The target is NusB, a bacterial protein that takes part in transcription antitermination. The reference at the outset was a 64-residue helical minibinder. All structures here are computed, and each effect was called from how confident a structure prediction model was in the interface; nothing was measured at the bench.

Target sequence: MSLDTPDAGSRWTGRHNARAAALQALYECEIGGLTPQQALGVLHHAGPPDVTDPGESEHAFVIALVKGAIANRVALDERIGDAAKNWRVERMAVLDRLVMQLAVEEMMSHRDSPPRVVISEAIELARAFSGEEAAKFVNGVLDGVFRKLKDEGLVDQ
Starting binder sequence: MEKIVEELFEALEKSGRMKFFDIFPKNTPFTKKYLKGMFKHFKEENPDKSDEEVVEMVKKILSK

A model of the two together, with the target as the first chain:
């Protein structure tokens, strides 16, 4: 097996567009004033992201990810805050927090992708929307969350 | 539908929120799909409103 280099470029899996769409929906709940039901309805009407994932409907993945992130928000924020040590969740940039919420939700509840892939994708989303400093912050926090989840036996390697 | 999405995209650009929706060219297709979804969803919730009225409703959301 060849080594996977997370920073080798912007080569995203077939799910990177789905994760970006999920981030969009959460952002509109947070900033745009949409209810969760409205955000899910918008995603339903938008249709699938432009991806070629032959084994799975990307539309269903986006819906499940957004529903889970909303439903589990308190638990997700607790894990992020614990890993972020001395940095309160409410002081984080909104996009960084939402990116991390999605990543933690996926690692815990939608375990088709290896956790390191999920983290790499979250880092790239943060870089794309918030810049290199955000990408480094997200990397550090999510690595901490992953190690804790692994220690608890909640995720595989 | 294309004209509606273009009008909503222009409104998004004017709102100052464009940075999130499309800082990089690779994200333009997502933004337009999402704007289409907004129009369709709110049109379904408001079947008696004209397309123009629904567009204005969506523009208000985007300006927040």
């Amino acid at each position: 097996m060849s080594l996977d280099t997370p920073d080798a470029g912007s080569r995203w899996t077939g799910r990177h567009n789905a994760r970006a769409a999920a981030l969009q929906a959460l952002y509109e709940c947070e900033i745009g004033g949409l209810t969760p039901q409205q955000a899910l309805g918008v995603l339903h009407h938008a249709g699938p992201p432009d991806v070629t994932d032959p084994g799975e409907s990307e539309h269903a993945f986006v819906i499940a990810l957004v529903k889970g992130a909303i439903a589990n928000r308190v638990a997700l924020d607790e894990r992020i805050g614990d890993a972020a040590k001395n940095w309160r969740v409410e002081r984080m940039a909104v996009l960084d927090r939402l990116v991390m919420q999605l990543a933690v939700e996926e690692m815990m509840s939608h375990r088709d992708s290896p956790p390191r892939v999920v983290i790499s994708e979250a880092i790239e989303l943060a870089r794309a929307f918030s810049g290199e400093e955000a990408a480094k912050f997200v990397n550090g926090v999510l690595d901490g969350v992953f190690r804790k989840l692994k220690d608890e036996g909640l995720v595989d390697q | 539908m294309e004209k509606i999405v273009e009008e909503l995209f222009e409104a998004l650009e004017k709102s100052g929120r464009m940075k999130f929706f499309d800082i990089f060219p690779k994200n333009t297709p997502f933004t337009k799909k999402y704007l289409k979804g907004m129009f369709k969803h709110f049109k379904e919730e408001n079947p008696d409103k004209s397309d123009e009225e629904v567009v204005e409703m969506v523009k208000k959301i985007l300006s927040k």

In the starting pose, binder helices 2 and 3 do most of the work. From helix 2, R17 pairs its charge with the target's E28 and rests on Y27, while F20 sits among the target's L23, Q24, Y27, L95 and F129. F21 lies on the target's Q24, and I23 on its F129. From helix 3, F30 meets the target's A20 and P49, Y34 reaches Q24, E28, V42 and L43, and H41 covers Q38, G41, V42 and H45. Near the binder's end, I61 and K64 touch the target's L34 and G32.

Candidate 1: R17A, Y34Q, K36Q, K64N

Four changes went in together. R17 had held the target's E28 and Y27, Y34 had lain against Q24, E28, V42 and L43, and K64 had rested on G32. K36, on helix 3, had no steady contact. Predicted binding was reduced, and the reference stayed as it was. The model gave no reliable placement, so new contacts can't be read. Losing R17's charge and Y34's ring may have hurt, but the group doesn't separate them.

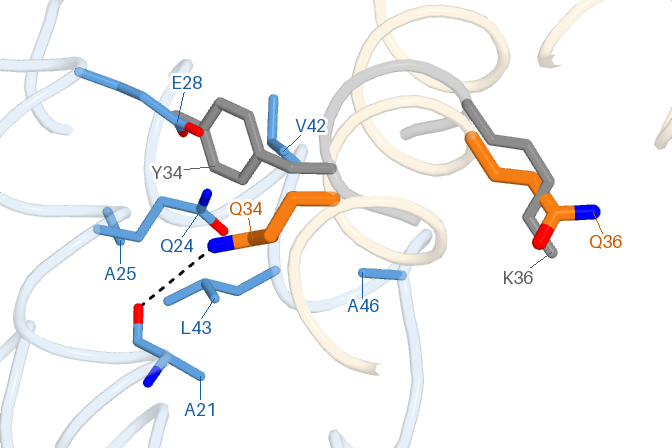
Close-up of Y34Q and K36Q, with the old side chains gray, the new ones orange and the target's A21, Q24, A25, E28, V42, L43 and A46 blue. In every panel, a dashed line is a polar contact in that particular model; the description keeps to bonds found in a majority of the models.

Candidate 2: F20M, F21A, K36M, F42Y

F20 filled the pocket formed by the target's L23, Q24, Y27, L95 and F129. F21 touched the target's Q24, F42 touched its Q38, and K36 touched nothing steadily. Together these changes were predicted to be highly damaging, and none was kept. Again the pose was too uncertain to read. Two aromatic rings had gone from helix 2, a plausible but unproven cause.

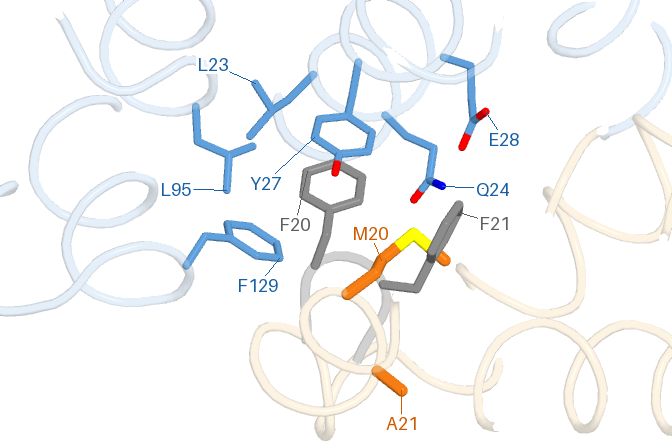
Close-up of F20M and F21A, the variant laid onto the earlier design's pose, with the target's L23, Q24, Y27, E28, L95 and F129.

Candidate 3: K26F

K26 sits in the loop between helices 2 and 3 and had no steady partner on the target. By the score, the single change to phenylalanine was tolerated: predicted binding was unchanged, and the reference was retained. F26 only grazed the target's N17, so the new ring probably had too little surface against it to matter.

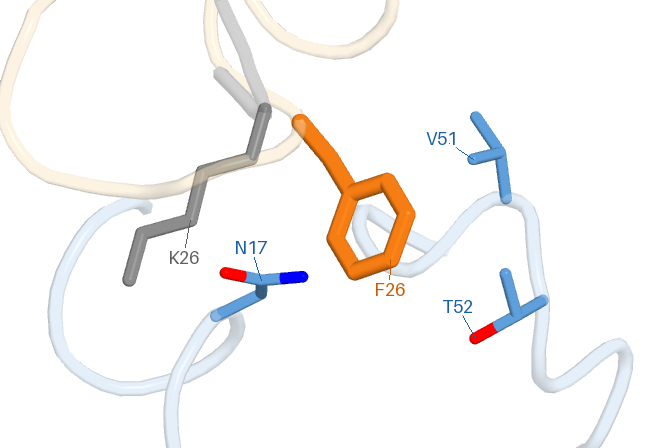
Close-up of K26F, the old binder laid onto the new pose, with the target's N17, V51 and T52.

Candidate 4: F24L, K64R

F24, in the same loop, had no steady contact; K64 lay on the target's G32. This pair left predicted binding about level, and neither change was carried forward. L24 brushed the target's A128. R64 stayed on G32 and added a hydrogen bond to its backbone, as a side chain of the same charge might. That extra bond brought no visible gain.

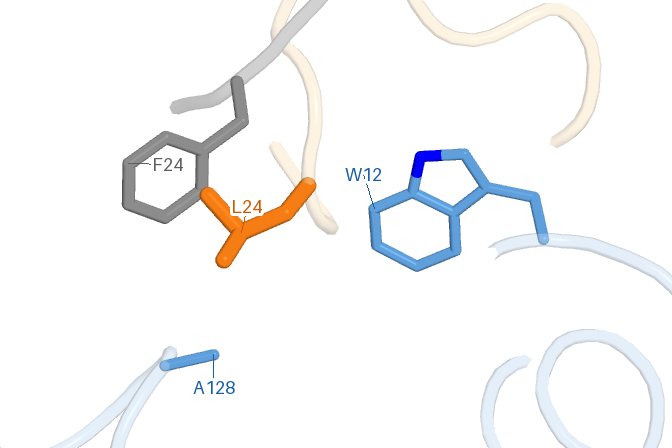
Close-up of F24L, the old binder laid onto the new pose, with the target's W12 and A128.

Candidate 5: Y34F, G37A, E44K, K64H

Y34 lay across the target's Q24, E28, V42 and L43. G37 came close to V42, H45 and A46, E44 hydrogen-bonded to H45, and K64 rested on G32. The set was inferior by the score, so the reference stood. No trustworthy pose came back. E44K reverses a charge beside the target's H45, which may have contributed, but any of the four could be responsible.

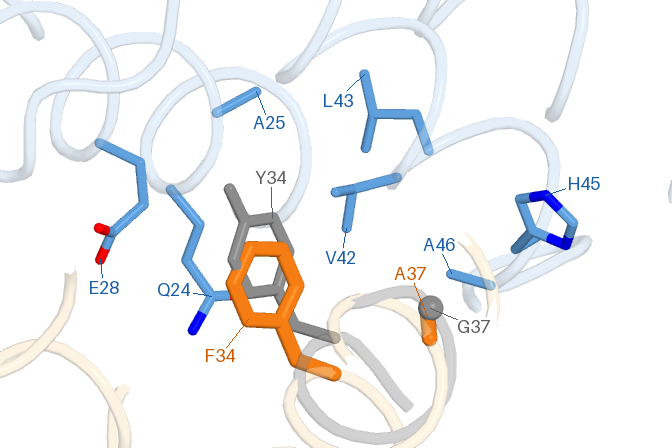
Close-up of Y34F and G37A, with the target's Q24, A25, E28, V42, L43, H45 and A46.

Candidate 6: M18K, F21W, I23K, H41V

M18 had no steady contact. F21 lay on the target's Q24, I23 on its F129, and H41 on Q38, G41, V42 and H45. The combination was predicted to boost binding, and all four changes were carried into the reference. W21 kept Q24. K23 still lay on F129 and now also hydrogen-bonded to the backbone of the target's A128. V41 kept all but H45, while K18 stayed free. The new polar bond from K23 is a likely help, though the group leaves the credit shared.

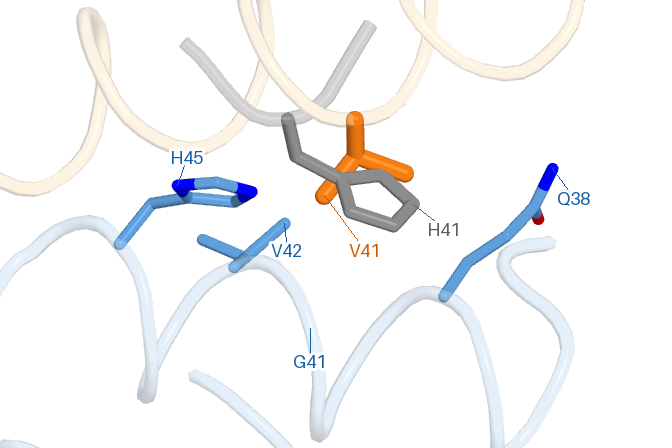
Close-up of H41V, with the target's Q38, G41, V42 and H45.

Candidate 7: F24L, K26F

Both loop changes returned, now together and on the new reference. F24 was packed on the target's A20 and F129; K26 still had no steady contact. The pair was superior by the score, and both changes were kept. L24 now met the target's Q24 and F129, while F26 settled among N17, A20, A21 and P49. Neighboring P25 also gained H16, N17 and A20. A likely reason is the larger nonpolar surface buried by the loop, though the pair doesn't show which change mattered more.

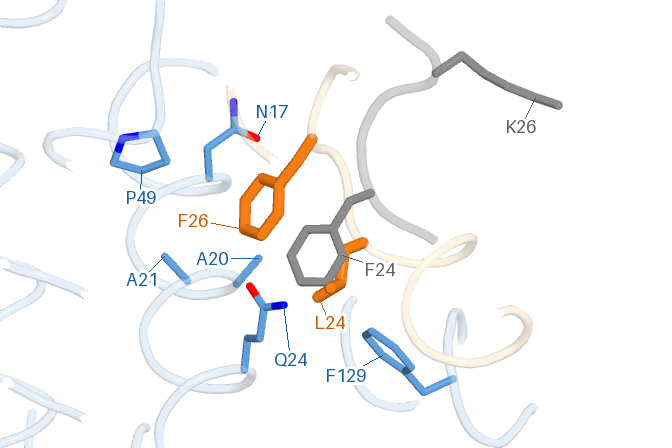
Close-up of F24L and K26F, with the target's N17, A20, A21, Q24, P49 and F129.

Candidate 8: R17I, L24V, G37I, I61L

R17 still paired with the target's E28 and lay on Y27. L24 touched Q24 and F129, G37 skimmed V42 and H45, and I61 sat on G32 and L34. Predicted binding was greatly reduced, and the reference held. With no dependable pose, the contacts can't explain the drop. R17I removes a charge facing E28 and G37I adds bulk where there was none; either might matter.

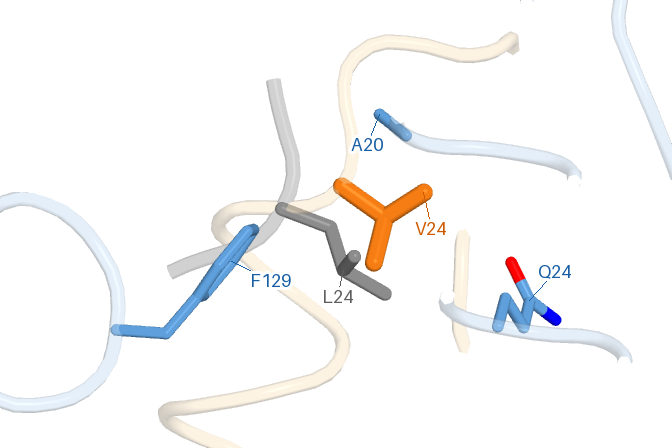
Close-up of L24V, with the target's A20, Q24 and F129.

Candidate 9: R17Q

This lone change replaced the arginine that formed a salt bridge with the target's E28 and packed on Y27. It was predicted to be advantageous, and Q17 joined the reference. Q17 kept Y27 and exchanged the salt bridge for a hydrogen bond to E28. The binder's W21 also gained a hydrogen bond to E28, though it let go of the target's Q24. Sharing E28 between two polar partners may have paid for the lost charge pairing.

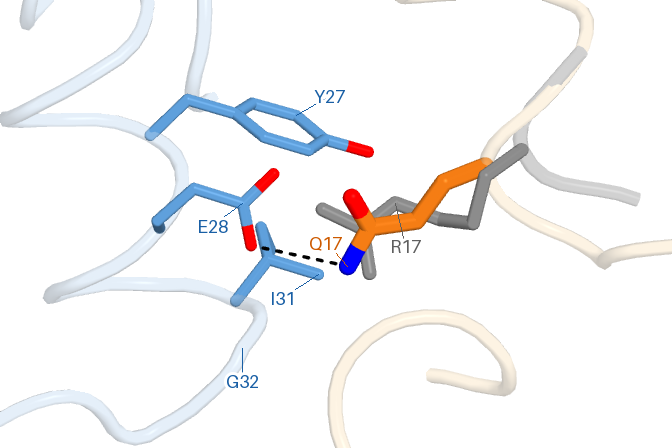
Close-up of R17Q, with the target's Y27, E28, I31 and G32.

Candidate 10: P25Y, K33Y, Y34F, I61Y

P25 rested on the target's H16 and A20, K33 on A46, Y34 on Q24 and V42, and I61 on G32 and L34. The four changes were predicted to diminish binding severely, and none was kept. F34 and Y61 actually touched more of the target than before, but Y25 had no steady contact and Y33 only skimmed A46. Q17 lost both Y27 and E28. Added aromatic contact evidently didn't make up for such losses.

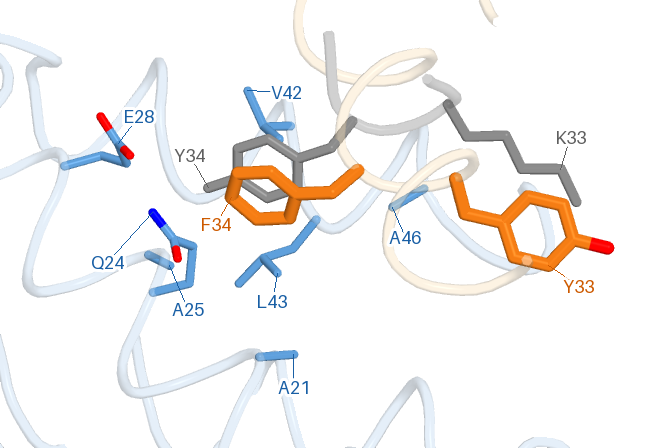
Close-up of Y34F and K33Y, with the target's A21, Q24, A25, E28, V42, L43 and A46.

Candidate 11: P25Q

P25 alone was changed, giving up a nonpolar side chain that lay on the target's H16 and A20. Predicted binding was reduced, and P25 stayed. Q25 hydrogen-bonded to the target's R11 instead, while Q17 and W21 lost their bonds to E28 and F26 lost N17. A polar side chain probably suits the spot beside A20 less well.

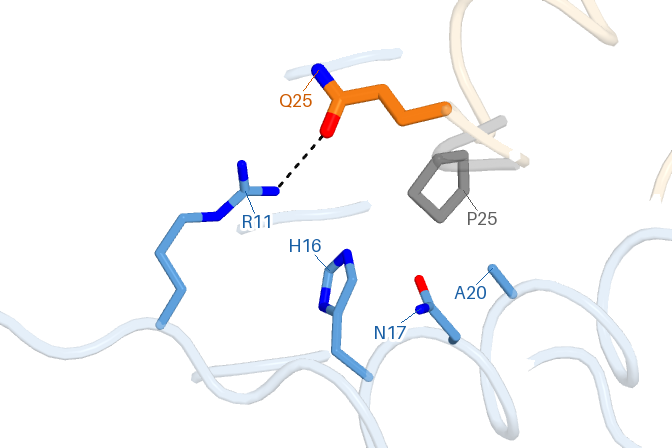
Close-up of P25Q, with the target's R11, H16, N17 and A20.

Candidate 12: K23I

This restored the isoleucine of the starting design. K23 had packed on the target's F129 and hydrogen-bonded to its backbone. On its own, the reversal was predicted to be badly damaging, and K23 remained. I23 packed on A128 and F129 but, being nonpolar, could not replace the hydrogen bond. That loss is the simplest explanation, although F26 also gave up A21 and P49.

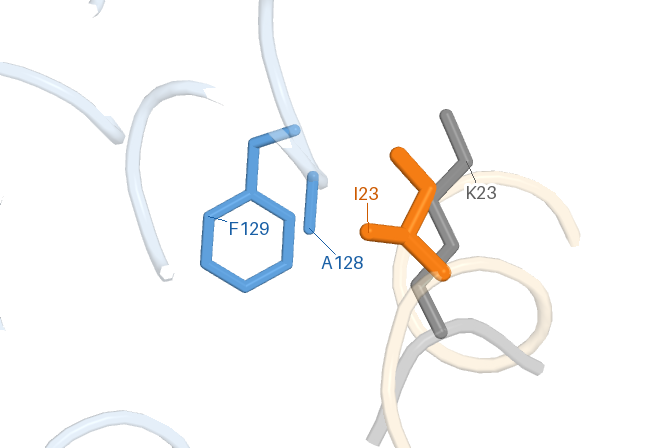
Close-up of K23I, with the target's A128 and F129.

Candidate 13: K33F, F42V

K33 lay on the target's A46, and F42 on its L34 and Q38. The pair proved far inferior by the score, leaving the reference untouched. F33 still met A46, but the binder's V42 had no steady contact, perhaps because it is too small to reach L34 and Q38. F26 also lost N17 and P49, so the blame can't be assigned to one change.

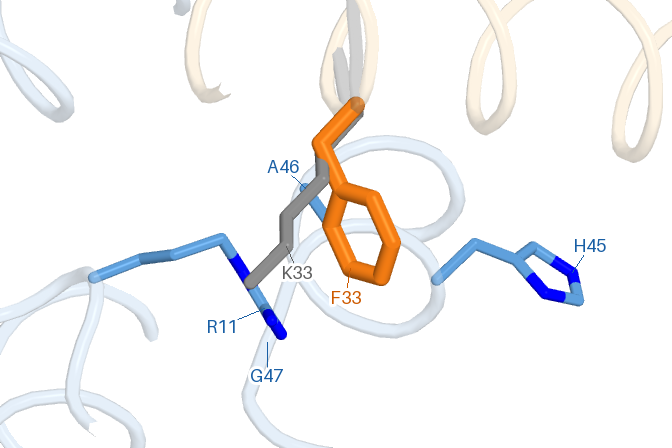
Close-up of K33F, the old binder laid onto the new pose, with the target's R11, H45, A46 and G47.

Candidate 14: Q17F, F26W, F30M, E44R

Q17 held the target's Y27 and E28, and F26 sat among N17, A20, A21 and P49. F30 covered A46, P48 and P49, and E44 hydrogen-bonded to H45. Together the changes were predicted to be strongly damaging; all were dropped. F17 packed on Y27 and E28 without a hydrogen bond. W26 touched only A21 and Q24, M30 only P49, and R44 merely skimmed H45. The larger W26 may fit the loop's site poorly, but three other changes came with it.

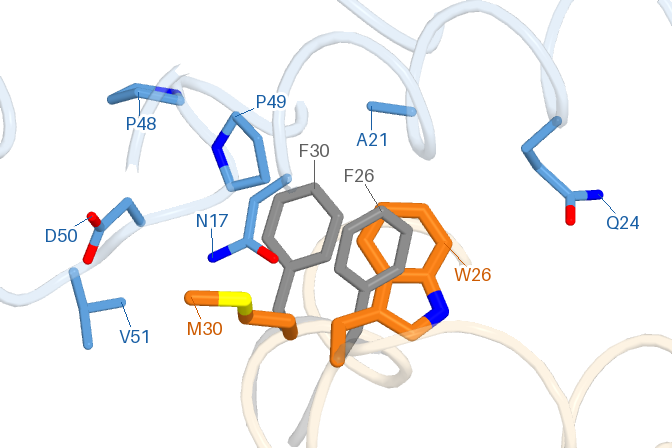
Close-up of F26W and F30M, with the target's N17, A21, Q24, P48, P49, D50 and V51.

Candidate 15: Q17L, P25Q

Q17 bonded to the target's E28 and lay on Y27; P25 rested on H16 and A20. Predicted binding fell sharply, and the reference was unchanged. L17 hardly met Y27 and, lacking a polar group, made no bond to E28. Q25 found no steady partner. P25Q had already scored worse alone, so Q17L may have added harm, but it was not tested by itself.

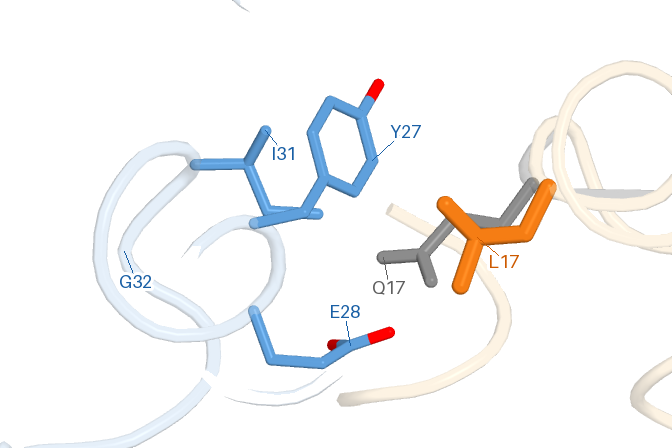
Close-up of Q17L, with the target's Y27, E28, I31 and G32.

Candidate 16: F26H, I61F

F26 filled the space between the target's N17, A20, A21 and P49, and I61 lay on G32 and L34. This pair was predicted to weaken binding greatly, and neither change was adopted. H26 kept only a hydrogen bond to the target's Q24, while F61 held its old contacts and added E28. The more polar H26 seems the likelier fault, though Q17 also lost Y27 and E28.

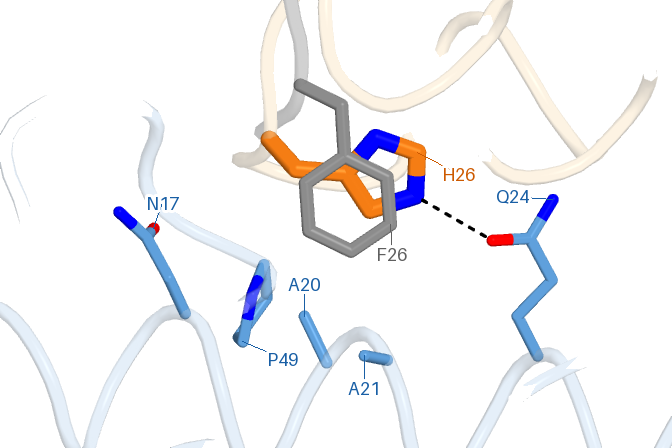
Close-up of F26H, with the target's N17, A20, A21, Q24 and P49.

Candidate 17: F30M

F30, on helix 3, packed on the target's A46, P48 and P49. Changed alone, it was tolerated: predicted binding was essentially unchanged, and F30 stayed in the reference. M30 kept P49 only, and F26 lost N17 and P49, while Y34 gained A21 and L43. Methionine is also nonpolar, which may be enough here.

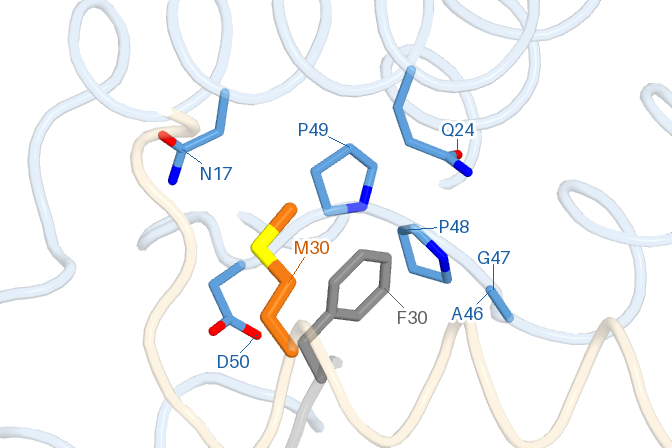
Close-up of F30M, with the target's N17, Q24, A46, G47, P48, P49 and D50.

Candidate 18: L24F

L24 packed on the target's A20, Q24 and F129. Restoring the starting phenylalanine, by itself, was predicted to be severely damaging, so L24 was retained. F24 kept those contacts and added L23, yet P25 lost H16 and F26 lost N17. The bulkier ring may have crowded the loop and pushed its neighbors off their places.

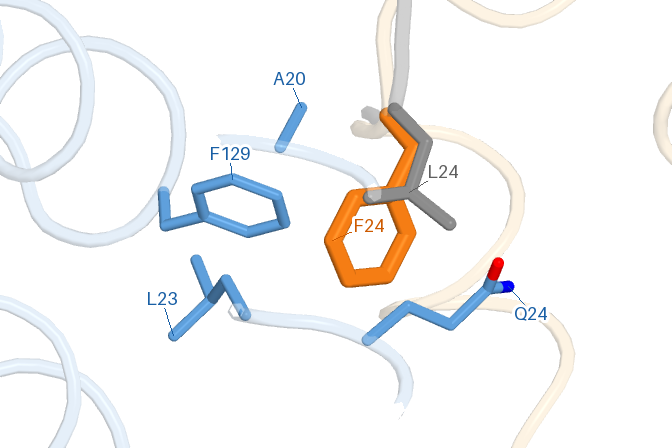
Close-up of L24F, with the target's A20, L23, Q24 and F129.

Candidate 19: F20L, F30L

F20 packed on the target's Q24, Y27, L95 and F129, and F30 on A46, P48 and P49. The double change was far inferior by the score, and the reference kept both phenylalanines. L20 lost Q24, L30 kept only P49, W21 lost its bond to E28, and F26 lost N17 and P49. Less aromatic surface is a reasonable suspect, but the two changes were not separated.

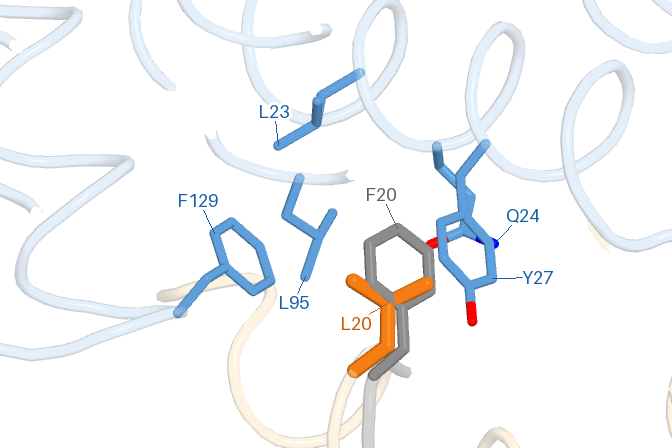
Close-up of F20L, with the target's L23, Q24, Y27, L95 and F129.

The overall best was therefore the reference set by R17Q. It also carries M18K, F21W, I23K, H41V, F24L and K26F, and its predicted binding is far better than the starting design's.

Final binder sequence: MEKIVEELFEALEKSGQKKFWDKLPFNTPFTKKYLKGMFKVFKEENPDKSDEEVVEMVKKILSK

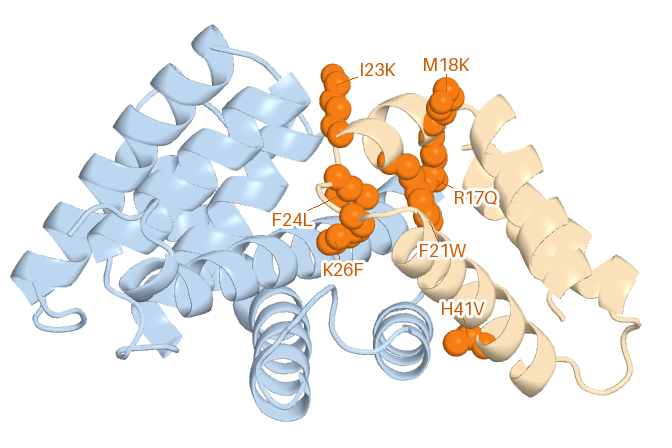
The whole final complex, target pale blue and binder pale orange, with the side chains that differ from the start as orange spheres.

What this target wants from a binder

The predictions favor a nonpolar loop between helices 2 and 3, set against the target's N17, A20, A21, P49 and F129. Leucine at 24 and proline at 25 have the clearest support, since L24F and P25Q each lost alone. F26 did nothing alone in the starting design but was part of a gain alongside L24; histidine and tryptophan there appeared only in losing groups.

On helix 2, position 23 calls for a lysine that can both lie on the target's F129 and bond to its backbone. At 17, glutamine beat arginine beside E28 and Y27, and the nonpolar replacements all came in losing groups. An aromatic F20 looks worth keeping, because methionine and leucine also fell in such groups.

On helix 3, position 30 accepts phenylalanine or methionine. Y34, F42 and E44, along with I61 on helix 4, are best left alone, though that advice is tentative: their replacements were never tested singly. W21 and V41 arrived in a winning group, so their own worth is unproven.

What to avoid is a polar side chain at 25, a bulkier ring at 24, and the loss of polar contact with E28 or the backbone near F129. More contact is not a reliable guide by itself: some candidates gained it at the changed residue and still scored worse.